Scientist: The target is a DUF1905 domain-containing protein from the Terrabacteria group.

Target sequence: MATQFTAEVESTGKTTTGIRVPEPALDDLGAGRRPRVAATIDGGYVLRTTVGVHDGAPFLSVSGAVREQAGLAAGDMVEVSMQLDTTPVTIDVPEDLVAALAGQPEARAFFDGLTASQRRTFVDSVTGAKQPETRARRVERAVAALCAGQKRP

Starting minibinder: SKIEKLEELAEEIFDELGFEEQYQDVDEAYENYQEDIQELREKYSGDELEKLFLEAFEDFLSDIESILKKYKSEKEVEKRMKKIRKGFRKIMQ

Predicted complex (target, then binder):
Amino acid sequence: MATQFTAEVESTGKTTTGIRVPEPALDDLGAGRRPRVAATIDGGYVLRTTVGVHDGAPFLSVSGAVREQAGLAAGDMVEVSMQLDTTPVTIDVPEDLVAALAGQPEARAFFDGLTASQRRTFVDSVTGAKQPETRARRVERAVAALCAGQKRP
Amino acid sequence: SKIEKLEELAEEIFDELGFEEQYQDVDEAYENYQEDIQELREKYSGDELEKLFLEAFEDFLSDIESILKKYKSEKEVEKRMKKIRKGFRKIMQ
């Protein structure tokens, strides 16, 4: 279910902007005062963020990067269509790490029990290696750490 | 409860830092933290949830410090993190 409102892109600091969320729009979502939302601006750019509080009011923070991508400036009036962001967060575990974990069932089970952030850290350690030999060593190190019950590579 | 107070501190951090130049990085770190605690609440309760919640919150603070180092001087990072850690210590007593 989407709610719609018109708002000004407001300055919130020296280099930052935001969009005030009207109270009726929050009420329409029915998910409290700090929901994670997908806000489509002028039928184009989709801003995914958590509703925060600025100056005592609910606001969507709009970064300089978002302004550049969406073609926005402070003072612009925009049409916002906003809905809850229920997009699942997925972690793509690389095939070499998957294969190494398959050979070590205890490490696999420990990895599966980690939080998303912890799993992501192991994945990033492997995928961050530029050289094949370095990547292979990081896969071995990751599996050894997981076998030892370590939550970080 | 400590969990409720940690949630409030996380919200304060997001509100304070999410309207400055580091917003996008802070928003990502906050989303990752929220995902972690959602998983923990689904799997754990009681003292075990509290312990793991603390670990997730410490990971979030580590992310925040790393983000601030990208945008702020060493002295400013130290000042900001000292304030945040003081709030954390008060919750933990």

Colleague: Every structure and binding outcome here is predicted by computation rather than measured.

Scientist: Is predicted binding enhanced by Glu55Arg, in the binder's third helix?

Colleague: No, diminished. Glu55 forms a salt bridge with the target's Lys151, whereas arginine, positive like that lysine, finds no lasting partner. The starting design remains the current lead.

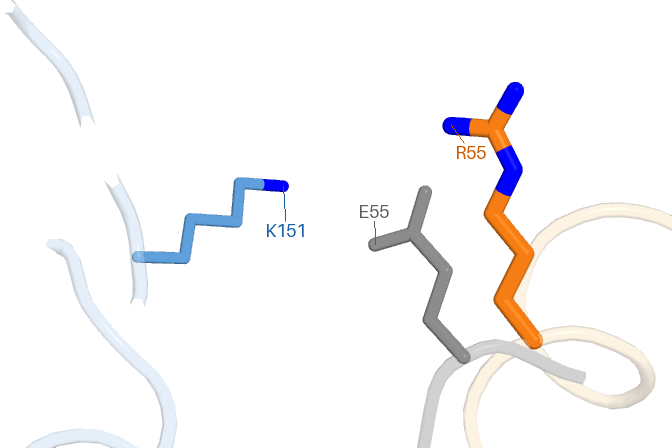
Glu55Arg beside target Lys151, with the old side chain gray, the new one orange and target residues blue. These views use one predicted model apiece and draw its polar contacts as dashes; only those that persist from model to model count as bonds in the text.

Scientist: Is modelled binding worse or better with Glu55Ile?

Colleague: Worse. Isoleucine also gives up the bridge to target Lys151. Since it is uncharged, losing the attraction seems enough to hurt, even without repulsion.

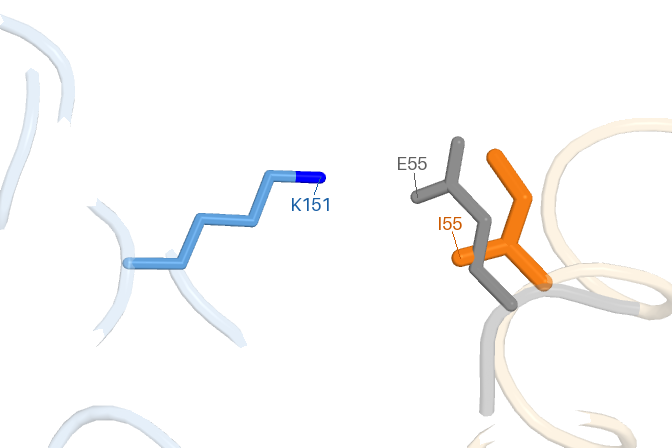
Glu55Ile beside target Lys151.

Scientist: Tell me whether Glu31Gln, in the second helix, is expected to bind better or worse than the current lead.

Colleague: Neither; it looks about equal. The salt bridge to target Arg36 becomes a hydrogen bond, and glutamine also touches target Val89. A neutral polar partner apparently suffices here, though the lead keeps Glu31.

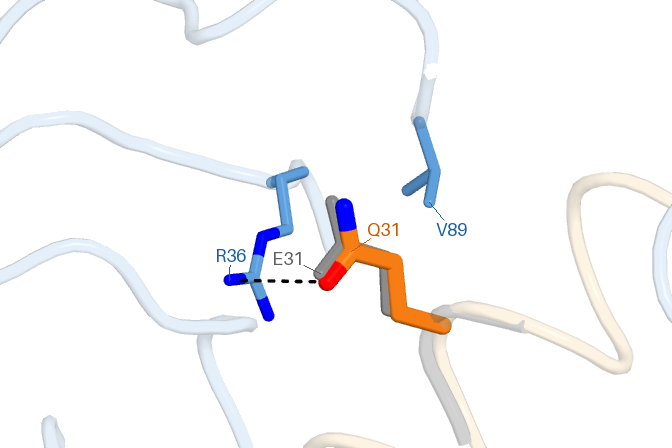
Glu31Gln with target Arg36 and Val89.

Scientist: Does Glu55Pro strengthen the binder's predicted hold?

Colleague: No, it gets weaker. Proline may disturb the helix, but the loss common to all three replacements is the bridge to target Lys151. Glu55 stays.

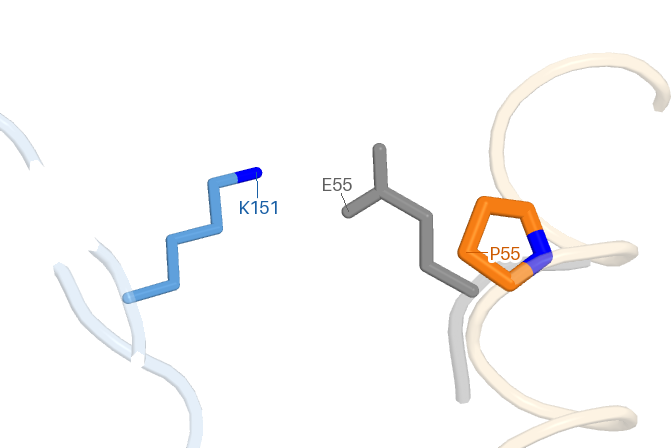
Glu55Pro beside target Lys151.

Scientist: Is computed binding lower or higher after Gly18Leu, at the end of the first helix?

Colleague: Higher, so this becomes the current lead. Glycine offers only a backbone hydrogen bond to target Ser61, while leucine rests a side chain against it. Nearby, the binder's Phe19 reaches target Leu60 and its Gln22 engages target Thr16 and Ser61, although its Tyr23 loses contact with Thr49 and Ser61. Fuller coverage of these target strands probably outweighs that loss.

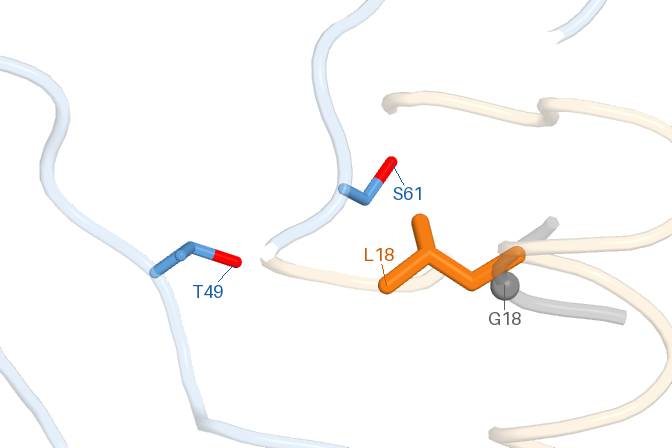
Gly18Leu with target Thr49 and Ser61.

Scientist: Does Gln24Glu, in the second helix, cost us any predicted binding?

Colleague: No cost; binding holds. Both side chains touch target Ser63 and hydrogen-bond to it, and a serine hydroxyl can pair with an amide or a carboxylate. With nothing gained, Gln24 stays.

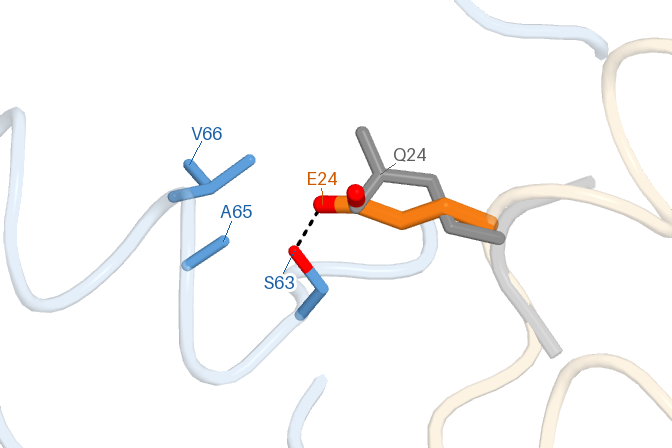
Gln24Glu with target Ser63, Ala65 and Val66.

Scientist: Is modelled binding enhanced by Phe19His, in the loop after the first helix?

Colleague: No, diminished. Phenylalanine lies against the target's Gly52, Val53, His54, Phe59, Leu60 and Ser61. Histidine hydrogen-bonds to target Thr12 and His54 and still touches Phe59, but leaves much of that surface. The patch seems to prefer a larger, nonpolar ring, so Phe19 is kept.

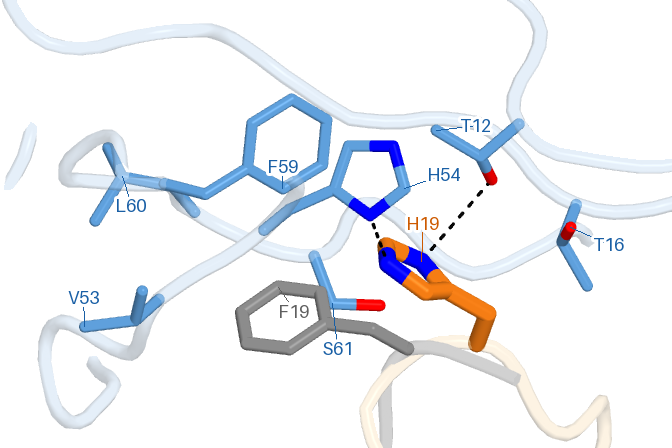
Phe19His with target residues including Thr12, Val53, His54 and Phe59.

Scientist: Is predicted binding worse or better with Glu11Asp, Asn32Thr and Ser62Lys together, one in each of the first three helices?

Colleague: Better, and all three enter the current lead. Asp11 preserves glutamate's salt bridge to target Arg34. Asn32 only grazes the target, whereas Thr32 nestles against its Ala116 and Ser117 and hydrogen-bonds to its Arg120. Ser62 has no stable partner, while Lys62 touches target Arg152 despite their like charges. Threonine's contacts offer a plausible explanation, but no design separates the three replacements.

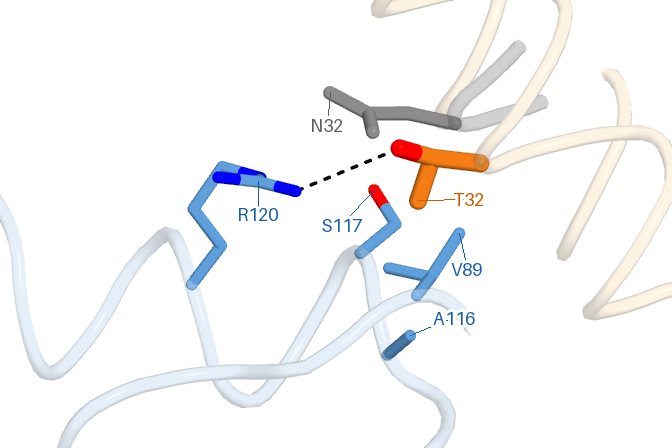
Asn32Thr with target Val89, Ala116, Ser117 and Arg120.

Scientist: Tell me how Asp15Glu, in the first helix, compares with the current lead in expected binding.

Colleague: It is far worse. Aspartate makes a salt bridge to target Arg34, touches target Val53 and hydrogen-bonds to that valine's backbone. Glutamate retains only the bridge. Its extra carbon presumably puts the carboxylate out of position for the backbone, so charge alone is insufficient.

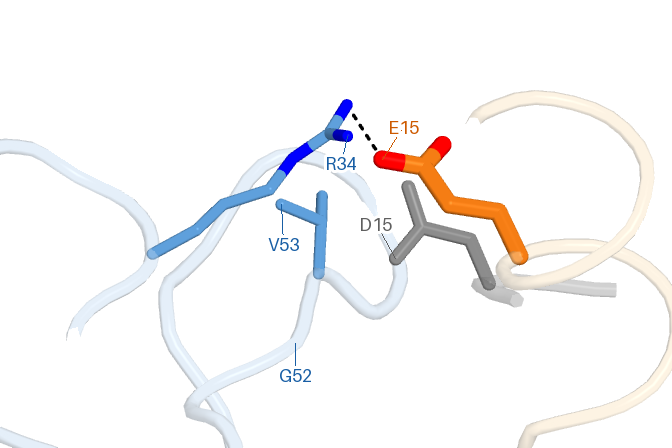
Asp15Glu with target Arg34, Gly52 and Val53.

Scientist: Does Asp36Arg, in the binder's second helix, strengthen its modelled grip?

Colleague: No, it gets much weaker. Aspartate hydrogen-bonds to the backbone of target Ala116 and Ser117, where a helix begins. Exposed backbone NH groups at a helix start suit a small acid, and arginine cannot accept their hydrogen bonds. It touches only target Thr115. The salt bridges from the binder's Glu31 and Glu55 also disappear, suggesting a wider disturbance. Asp36 stays.

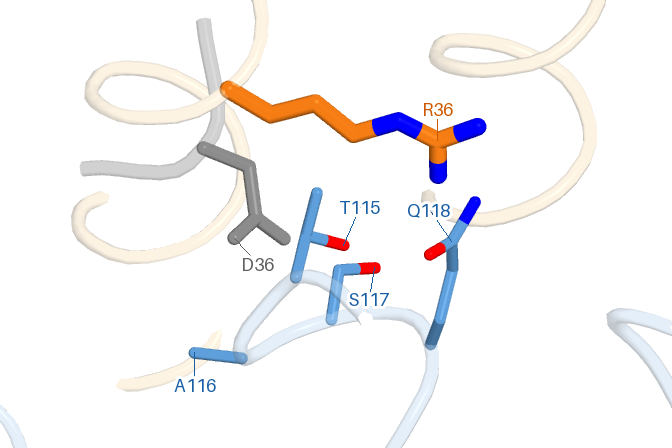
Asp36Arg with target Thr115, Ala116, Ser117 and Gln118.

Scientist: Is computed binding lower or higher after Asp15Tyr?

Colleague: Far lower. The prediction cannot place this binder reliably, so tyrosine's contacts are unknown. A bulky, neutral ring is unlikely to reproduce aspartate's links to target Arg34 and Val53. Both replacements point to a need for a short acid, which the lead retains.

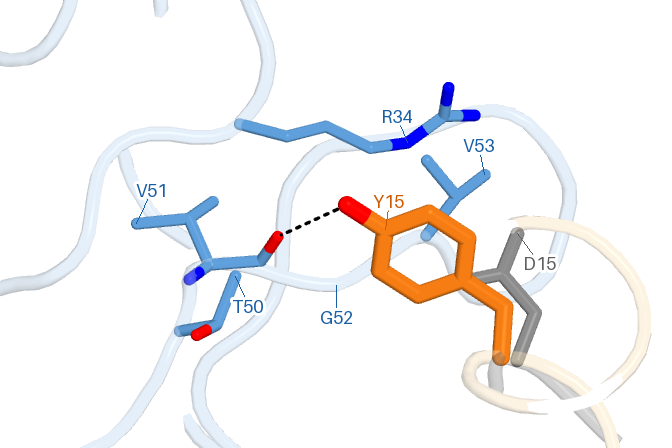
Asp15Tyr with target Arg34 and the stretch from Thr50 to Val53.

Scientist: Does Asp27Glu, in the second helix, cost us any predicted binding?

Colleague: Yes, some is lost. Glutamate preserves the hydrogen bonds to target Thr49 and the backbone of Thr50, but drops the salt bridge to target Arg36. The shorter side chain seems better placed to serve all three, so Asp27 remains.

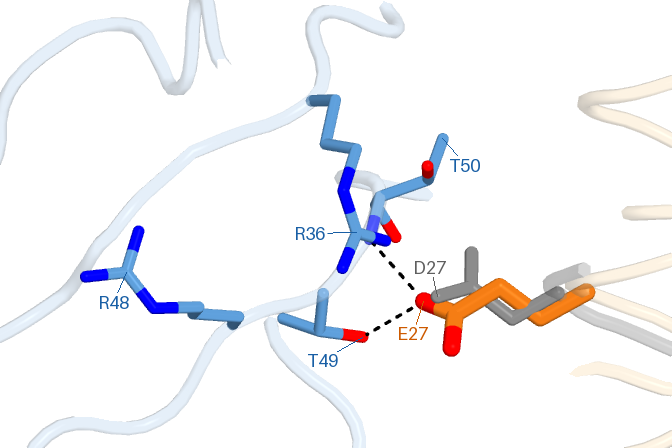
Asp27Glu with target Arg36, Arg48, Thr49 and Thr50.

Scientist: Is modelled binding enhanced by Asp59Glu, in the binder's third helix?

Colleague: No, diminished. The salt bridge to target Arg152 survives, but the hydrogen bond to target Gln118 goes, as does the one from binder Thr32 to target Arg120. Again, extra length appears to cost an acid one of its partners, and the lead keeps aspartate.

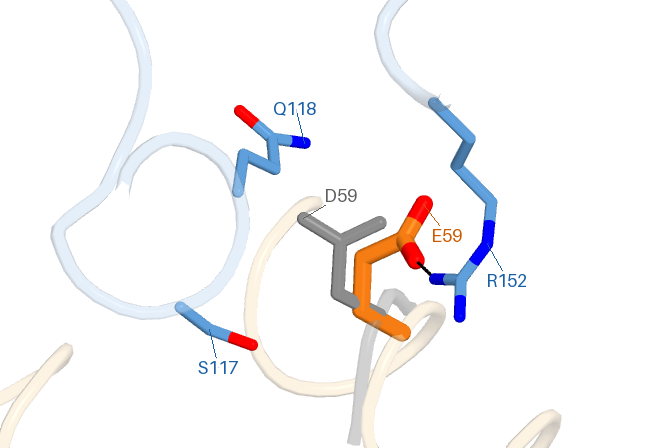
Asp59Glu with target Ser117, Gln118 and Arg152.

Scientist: Is predicted binding worse or better with Leu18Phe?

Colleague: Far worse. In the current lead, leucine touches target Gly52 and Ser61 and makes a backbone hydrogen bond to Ser61, and phenylalanine does the same. The binder's Phe19 and Asp27 lose hydrogen bonds to target Thr16 and Thr49, though Asp27 gains one to Thr50. The ring may crowd the site, but the contacts hardly explain so large a drop. Leu18 stays.

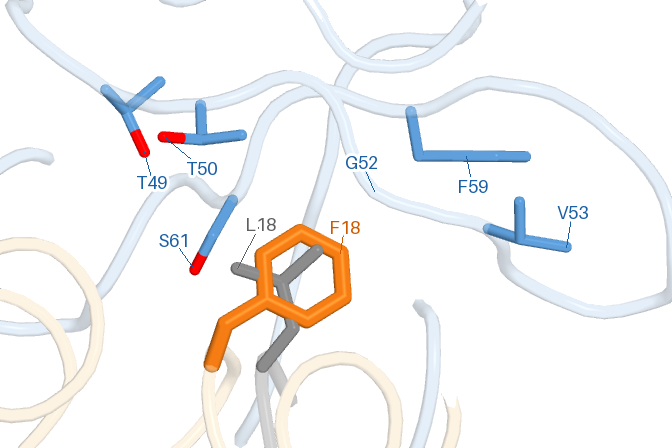
Leu18Phe with target residues including Gly52, Phe59 and Ser61.

Scientist: Tell me whether Lys5Glu, in the first helix, is expected to bind better or worse than the current lead.

Colleague: Better, so it is carried forward. Neither side chain keeps contact with the target. Elsewhere, binder Phe14 gains contact with target Gly52, and binder Phe19 with target Thr17 and Gly18, while losing its backbone bond to Thr16. Added negative charge might suit this arginine-rich target face or stabilize the start of the binder's helix, but no direct contact accounts for the gain.

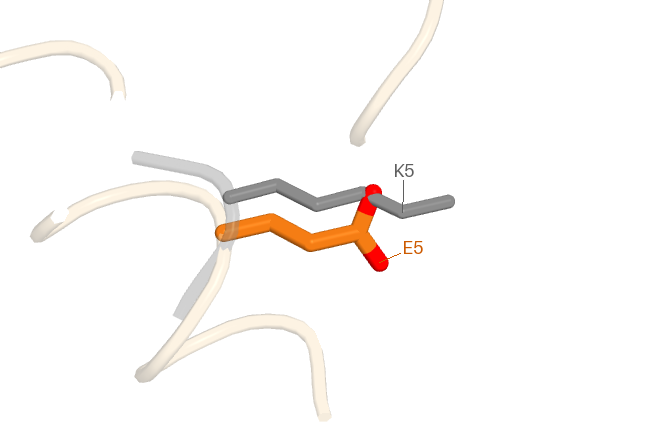
Lys5Glu, with no target residue close enough to be drawn.

Scientist: Which design is best overall?

Colleague: That last one, which combines Lys5Glu, Glu11Asp, Gly18Leu, Asn32Thr and Ser62Lys. It is predicted to bind far better than the starting design, with a confidently modelled interface.

Final sequence: SKIEELEELADEIFDELLFEEQYQDVDEAYETYQEDIQELREKYSGDELEKLFLEAFEDFLKDIESILKKYKSEKEVEKRMKKIRKGFRKIMQ

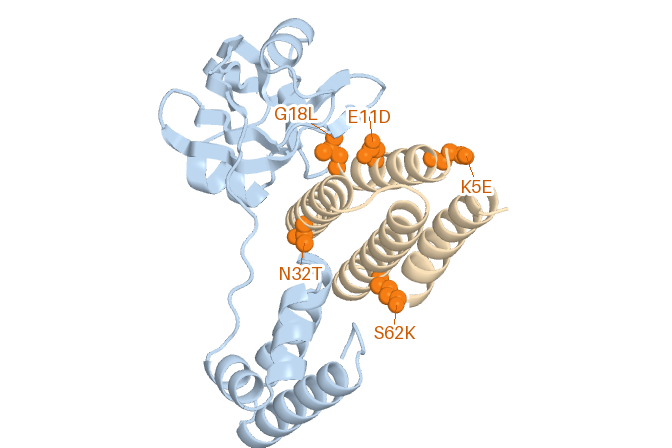
The final complex, with the target pale blue, the binder pale orange and side chains that differ from the start as orange spheres.

Scientist: What does this target want from a binder?

Colleague: The predictions favor a nonpolar patch against its strands, along with precisely placed acids. The binder's Phe14, Leu18 and Phe19 cover the surface around target Gly52, Phe59 and Ser61. Position 18 does better with leucine than with glycine or phenylalanine, and position 19 with phenylalanine than with histidine.

Aspartate is favored at binder position 15 for target Arg34 and the Val53 backbone, at 27 for Thr49 and Thr50, at 36 for the backbone of Ala116 and Ser117, and at 59 for Gln118 and Arg152. Glu55 supplies a partner for target Lys151. Binder positions 24 and 31 accept either glutamine or glutamate. Glu5 helps, apparently indirectly, while Asp11, Thr32 and Lys62 are supported only as a set.

The predictions argue against lengthening the aspartates at 15, 27 and 59, removing the acid at 15, 36 or 55, or putting a phenyl ring at 18. Against this target, an acid's reach appears to matter as well as its charge.